Scientist: The starting design is a 64-residue minibinder against a TetR family transcriptional regulator from Eubacteriales.

Target: MRKIVGEKKKTQRNRFTRMCMGDALVNIMQQKAYDKISVSDIVKKAGVSRMTYYNYYETKEELVKDYIEEITSLYLEEEKNNLKEKNNIMDYVHILFLIKFFDRYGKFFVTLADAGMYSFIIDAANIIMEKEYKDNYSTSDDADFLKKKTYELYFYSGAMVNVFLQWQKNGKNITPEELAGIITDYRRIS

Starting binder: LEEVIESFINGDPEGMRAIMRAVNNDDEEAAREFAKIAKKHSSARARLVLHALADALGDDDLLD

Folding the sequences together gives this model.
Amino acid sequence: MRKIVGEKKKTQRNRFTRMCMGDALVNIMQQKAYDKISVSDIVKKAGVSRMTYYNYYETKEELVKDYIEEITSLYLEEEKNNLKEKNNIMDYVHILFLIKFFDRYGKFFVTLADAGMYSFIIDAANIIMEKEYKDNYSTSDDADFLKKKTYELYFYSGAMVNVFLQWQKNGKNITPEELAGIITDYRRIS
Amino acid sequence: LEEVIESFINGDPEGMRAIMRAVNNDDEEAAREFAKIAKKHSSARARLVLHALADALGDDDLLD
């Protein structure tokens, strides 16, 4: 039974409320194992009622997935507002912007990967790539090209998630600019 | 008030409860002050707060 919660809860006030519960969860995860975090912990930190939580979510995993989707939405909005050229989403400027945006969530994503929720991270990366695909290739009439391009995008999203998570785990021992340059240079070589 | 908004924009949990109260109309004056401060910022998180406050106050003129 898929609830219509996401559809019904898309008002700006509801969006803020969901973001707060996600932020609360992320904050608690820095001090407490994911499996030990209660709904009570989350709602107290976020300043909402248990009823409010259950109006949106049946499980913590639904909250995590929704929060990742909201972060992804924020990224796409920031990208649209701050980057005018969308000719190549894998160029240095776009890769650097992506790295810098998600860096603030790095500990959260590492925690999720370690908790067995890596697939949620990949799903979000693929959503980003699919949206960029629509923005850049939706008017092409070459169906074979479009089909093959989709798999290229999935290849890059998987690589980006892995590289980003390793960078976070290594204590960010190079700068975002250096990392973006490495990624961009590898792409040009291939 | 500015530190509360900046804390939320930067992803820190500090002040989250104060903004939540304002969004839920517990303090209309604080909501208007939070909206004014959020409007100064260009980030997507600031816009999320501004839109939530405008919705809560029923005042779309805040979004201009």

How does it sit?

Colleague: Binder residues F8, I19, M20, V23, L48, V49 and A52, from helices 1, 2 and 4, surround target F16. Binder R45, R47 and D55 form salt bridges with target D23, E77 and R13, respectively. All structures and binding effects here come from prediction, not laboratory measurement.

Scientist: Is the V49→A variant predicted to bind less or more avidly than this baseline?

Colleague: About equally. In helix 4, valine rests against target F16, which alanine only grazes. That contact seems dispensable, perhaps because other side chains cover the ring.

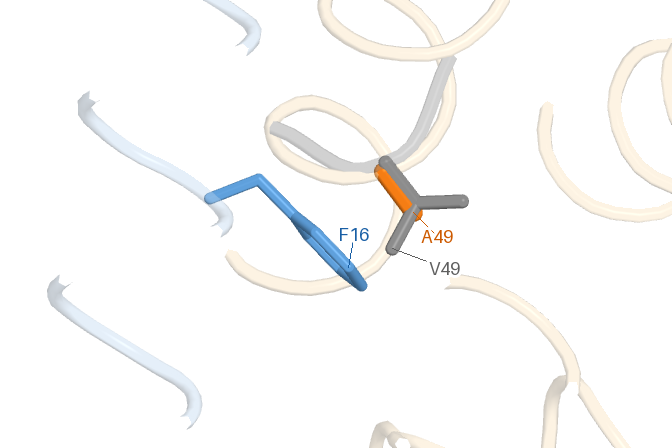
V49→A beside target F16, with the old side chain gray, the new one orange and target residues blue. Each close-up shows one of several predicted models, with close polar atoms joined by dashes; only those that persist from model to model count as bonds in the text.

Scientist: Quick check on A56→M: gain, loss or wash?

Colleague: A predicted wash. This helix 4 alanine lies against target R13. Methionine hardly reaches it, so the extra length appears to add nothing.

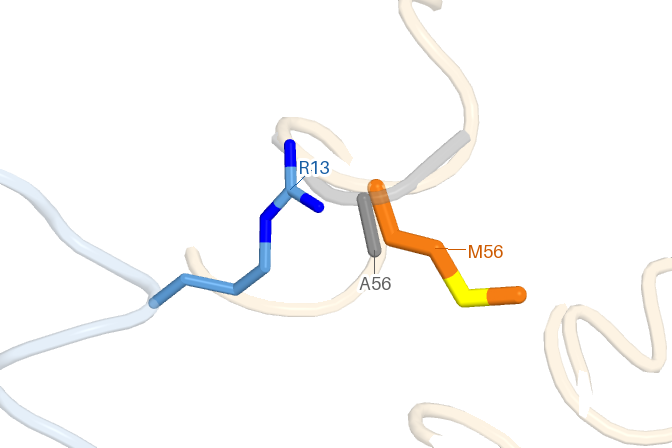
A56→M beside target R13.

Scientist: After E33→R/L48→M, does the binder hold more or less avidly?

Colleague: Apparently neither; predicted binding looks unchanged. Position 33, in helix 3, makes no lasting target contact with either charge. In helix 4, methionine keeps leucine's contacts with target R15, F16 and M19 and adds L74, so a flexible hydrophobic chain seems acceptable. The baseline stands.

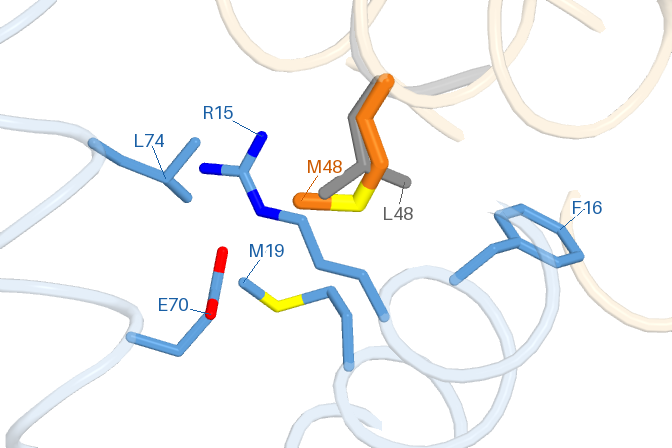
L48→M among target R15, F16, M19, E70 and L74.

Scientist: Is I9→E/L48→K harmful or helpful?

Colleague: Very harmful in the prediction, which finds no reliable placement for the binder. In the baseline, helix 1's I9 makes a backbone hydrogen bond with target R104. Lysine at 48 would bring charge into a largely oily site beside target R15, a plausible cause, though either edit could be responsible.

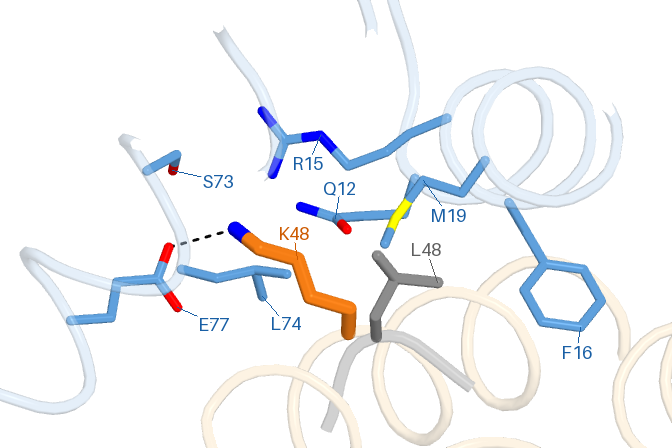
L48→K near target Q12, R15, F16, M19, S73, L74 and E77.

Scientist: Would an A44→E variant lose grip?

Colleague: Yes, its predicted grip loosens. Helix 4's alanine nestles against target L74, E77 and E78. Glutamate adds a hydrogen bond to target N81, but loses L74 and brings negative charge near E77, probably the greater cost. Binder I9 also loses its bond with target R104.

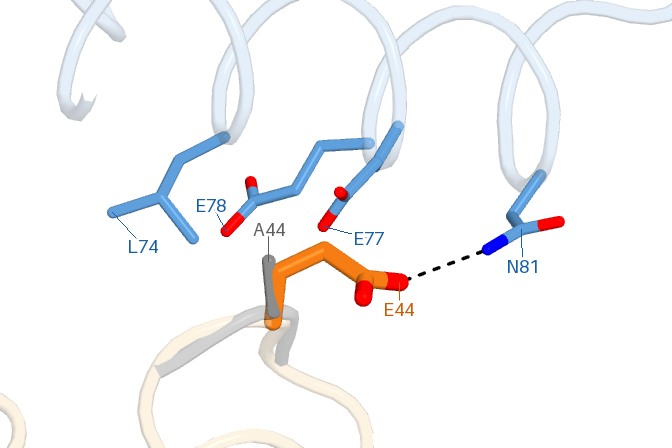
A44→E among target L74, E77, E78 and N81.

Scientist: Does I19→T/A52→V bind less or more avidly than the baseline?

Colleague: Far less, the prediction says. Both positions, in helices 2 and 4, still touch target F16, but binder M20 loses target T17 and C20. Polar threonine or bulkier valine may disturb the fit around the ring; this trial cannot separate them.

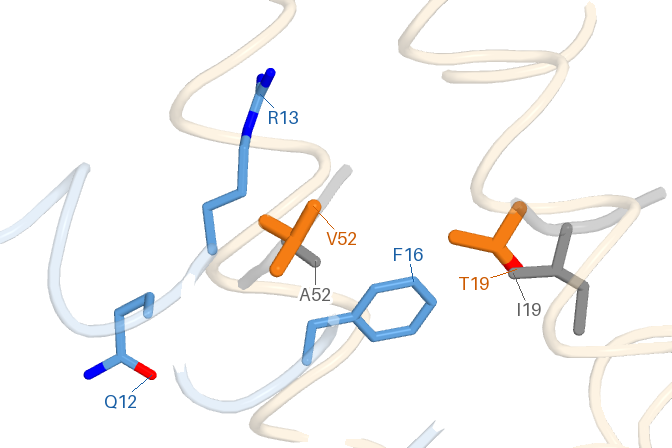
I19→T/A52→V near target Q12, R13 and F16.

Scientist: And N24→F/D55→E: gain, loss or wash?

Colleague: A predicted gain, and both edits enter the baseline. In helix 2, asparagine had no stable contact, whereas phenylalanine lies against target R13. In helix 4, the longer glutamate keeps aspartate's salt bridge to R13 and adds hydrogen bonds to the target backbone at Q12 and R13. Either edit, or both, could explain it.

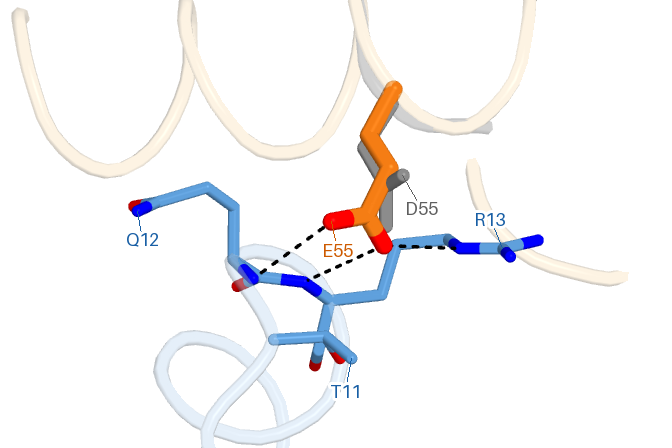
D55→E beside target T11, Q12 and R13.

Scientist: After F24→E, is binding more or less avid?

Colleague: Less avid, by prediction. Glutamate could in principle pair with target R13, yet scarcely touches it, and binder A52 loses that arginine too. A broad ring against the arginine seems more useful here than an opposite charge.

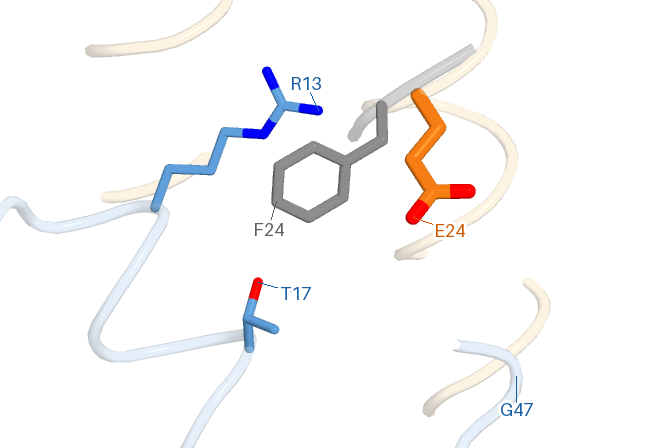
F24→E near target R13, T17 and G47.

Scientist: Is S43→L/L48→F harmful or helpful?

Colleague: Severely harmful, as modelled, with no dependable binding arrangement. The binder's loop residue S43 only brushed target E78, while L48 fitted against target R15, F16 and M19. A rigid ring may crowd that site, but the loop edit could also be to blame.

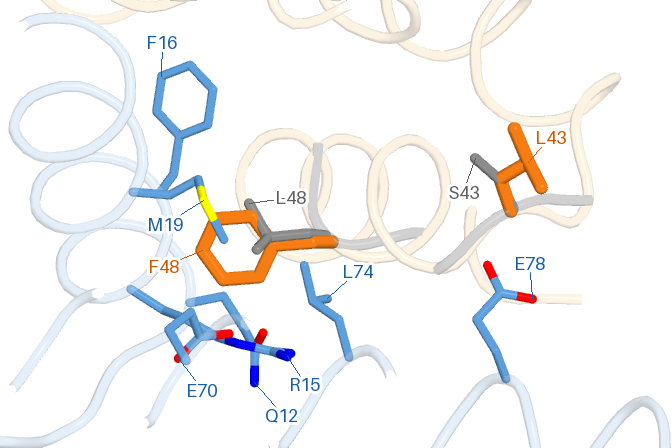
S43→L/L48→F laid onto the earlier design's pose, near target Q12, R15, F16, M19, E70, L74 and E78.

Scientist: Would M20→F/L48→Q lose grip?

Colleague: Yes, the predicted grip loosens greatly. At helix 2's position 20, phenylalanine keeps target F16 and V48 but trades C20 for T17. Glutamine at 48 hydrogen-bonds to target E70 while giving up R15 and F16, and binder V49 also leaves F16. Lost hydrophobic packing may outweigh the new bond.

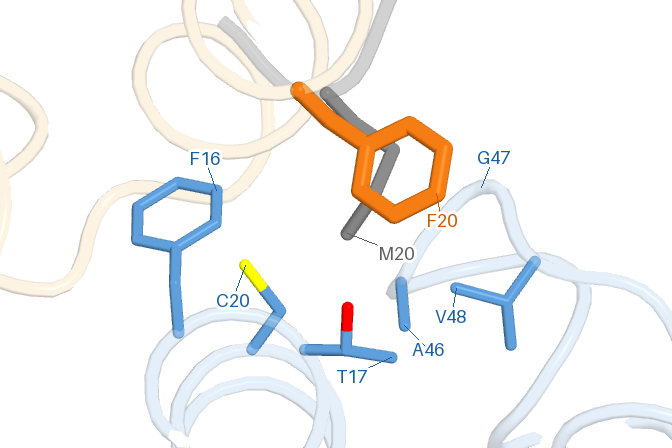
M20→F among target F16, T17, C20, A46, G47 and V48.

Scientist: Does P13→V bind less or more avidly than the baseline?

Colleague: More avidly in the prediction, so it is carried forward. Both residues touch target N27 and K45 from the loop before helix 2, and binder R45 gains contact with target M19. The local contacts don't explain the improvement; releasing proline's backbone constraint might help the binder settle.

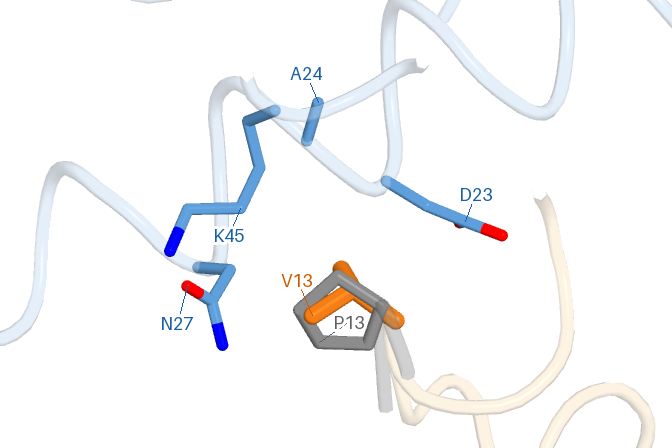
P13→V near target D23, A24, N27 and K45.

Scientist: What about M20→F alone: gain, loss or wash?

Colleague: A predicted loss. The ring retains target F16 and V48 but again loses C20, and binder E55 loses target T11. An aliphatic chain probably fits this hollow better. The earlier pair fell further, hinting that L48→Q also hurt, although the baseline differed.

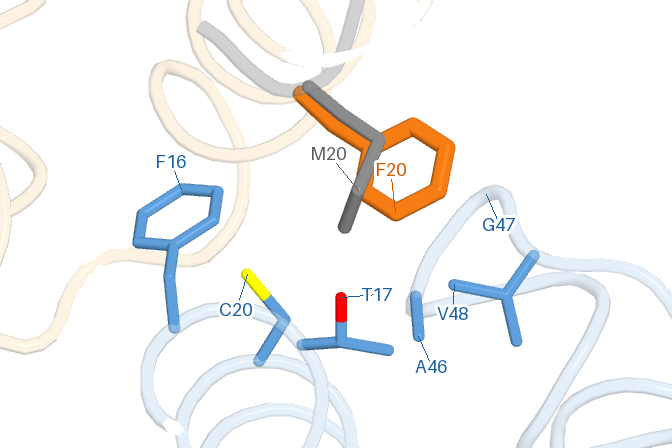
M20→F on its own among target F16, T17, C20, A46, G47 and V48.

Scientist: After R17→N/V23→E, is binding more or less avid?

Colleague: Much less avid, as computed. Both sit in helix 2. Arginine hydrogen-bonded to the backbone of target K44 and lay against G47; the shorter asparagine only skims that region. Glutamate at 23 gains a salt bridge to target R13 but abandons valine's contact with F16, and binder F24 loses R13. The bridge seems poor compensation, though neither edit is isolated.

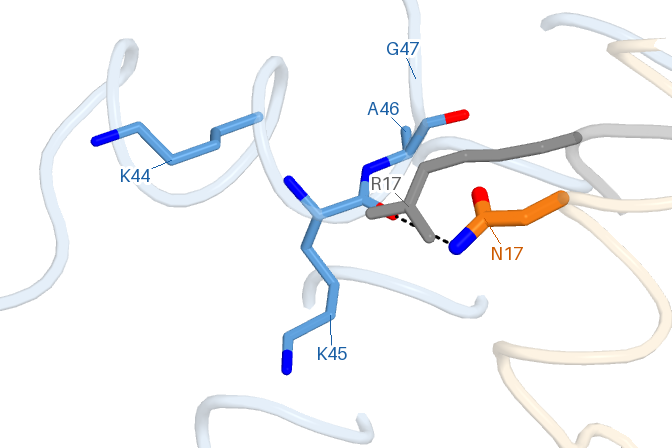
R17→N beside target K44, K45, A46 and G47.

Scientist: Is N10→D/M16→Q harmful or helpful?

Colleague: Neither, in the prediction, so the baseline stays. Helix 1's position 10 keeps its hydrogen bond with target R104, which uses backbone and so may tolerate the swap. In helix 2, glutamine loses methionine's contacts with target D23 and A46, but still touches C20 and hydrogen-bonds to its backbone, possibly an even trade.

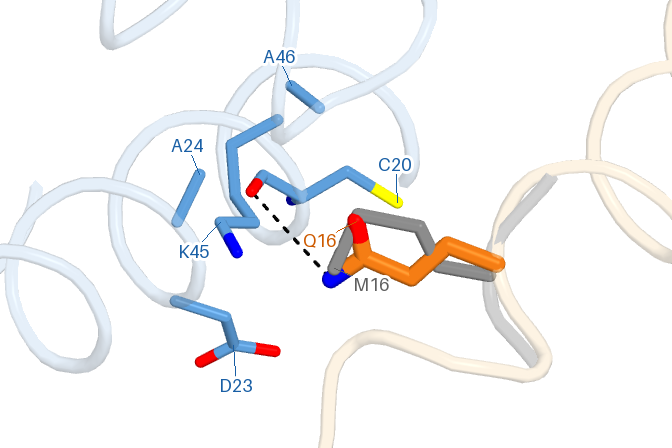
M16→Q near target C20, D23, A24, K45 and A46.

Scientist: Would I19→L lose grip?

Colleague: No, its predicted grip tightens, making it the new baseline. Both isomers touch target F16 from helix 2, but now binder F8 reaches target C20 and binder R45 reaches target L74. Moving the branch away from the backbone may suit the helix and let nearby side chains seat better.

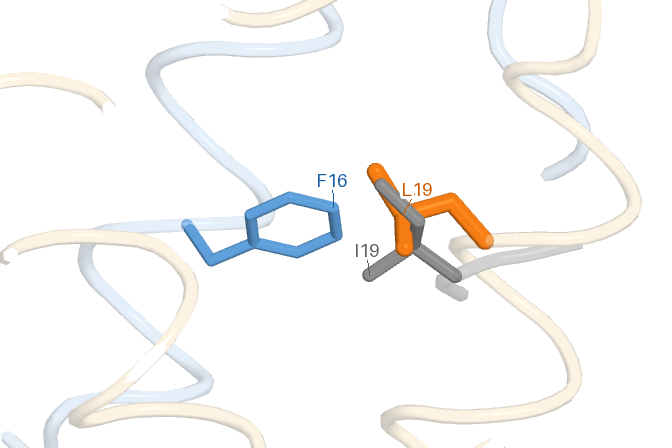
I19→L beside target F16.

Scientist: Does M20→L/L48→M bind less or more avidly than the baseline?

Colleague: About equally, by prediction, so neither edit is kept. Leucine at 20 holds target F16 and C20, exchanging V48 for T17. Methionine at 48 again adds target L74, while a few contacts elsewhere disappear. Both sites seem to tolerate similarly sized aliphatic chains.

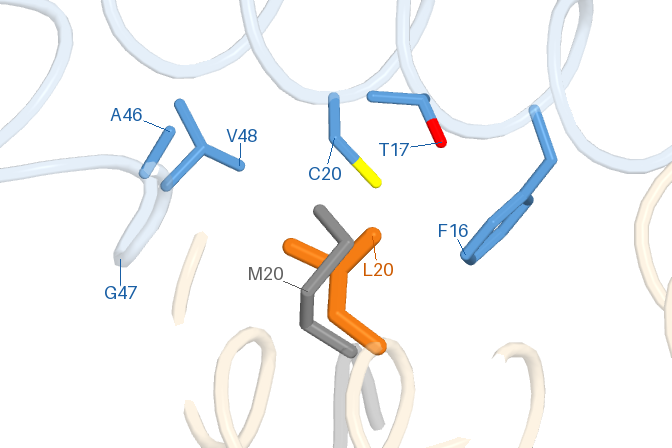
M20→L among target F16, T17, C20, A46, G47 and V48.

Scientist: Which design comes out best overall?

Colleague: The one carrying P13→V/I19→L/N24→F/D55→E. It is predicted to bind far better than the start, with a confidently modelled interface.

Final binder: LEEVIESFINGDVEGMRALMRAVFNDDEEAAREFAKIAKKHSSARARLVLHALAEALGDDDLLD

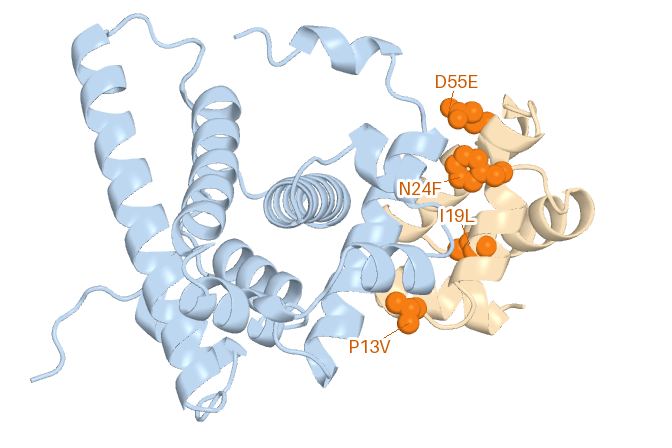
The final complex, with the target pale blue, the binder pale orange and side chains that differ from the start as orange spheres.

Scientist: What does this target want from a binder?

Colleague: The predictions favor a hydrophobic collar around target F16: binder F8, L19, V23 and A52, with leucine or methionine at 20 and 48. Around target R13, they favor phenylalanine at binder position 24 and, alongside it, glutamate at 55. Valine beats proline at 13, and the best design retains R17 reaching target K44's backbone and R45 pairing with target D23. Binder positions 49 and 56 look more forgiving.

They disfavor glutamate at 24 or 44 and phenylalanine at 20. Polar or aromatic residues at 48, and polar ones at 19 or 23, also look risky, though that evidence comes only from paired edits. Above all, the predictions argue against trading hydrophobic packing for a new salt bridge or hydrogen bond around target F16.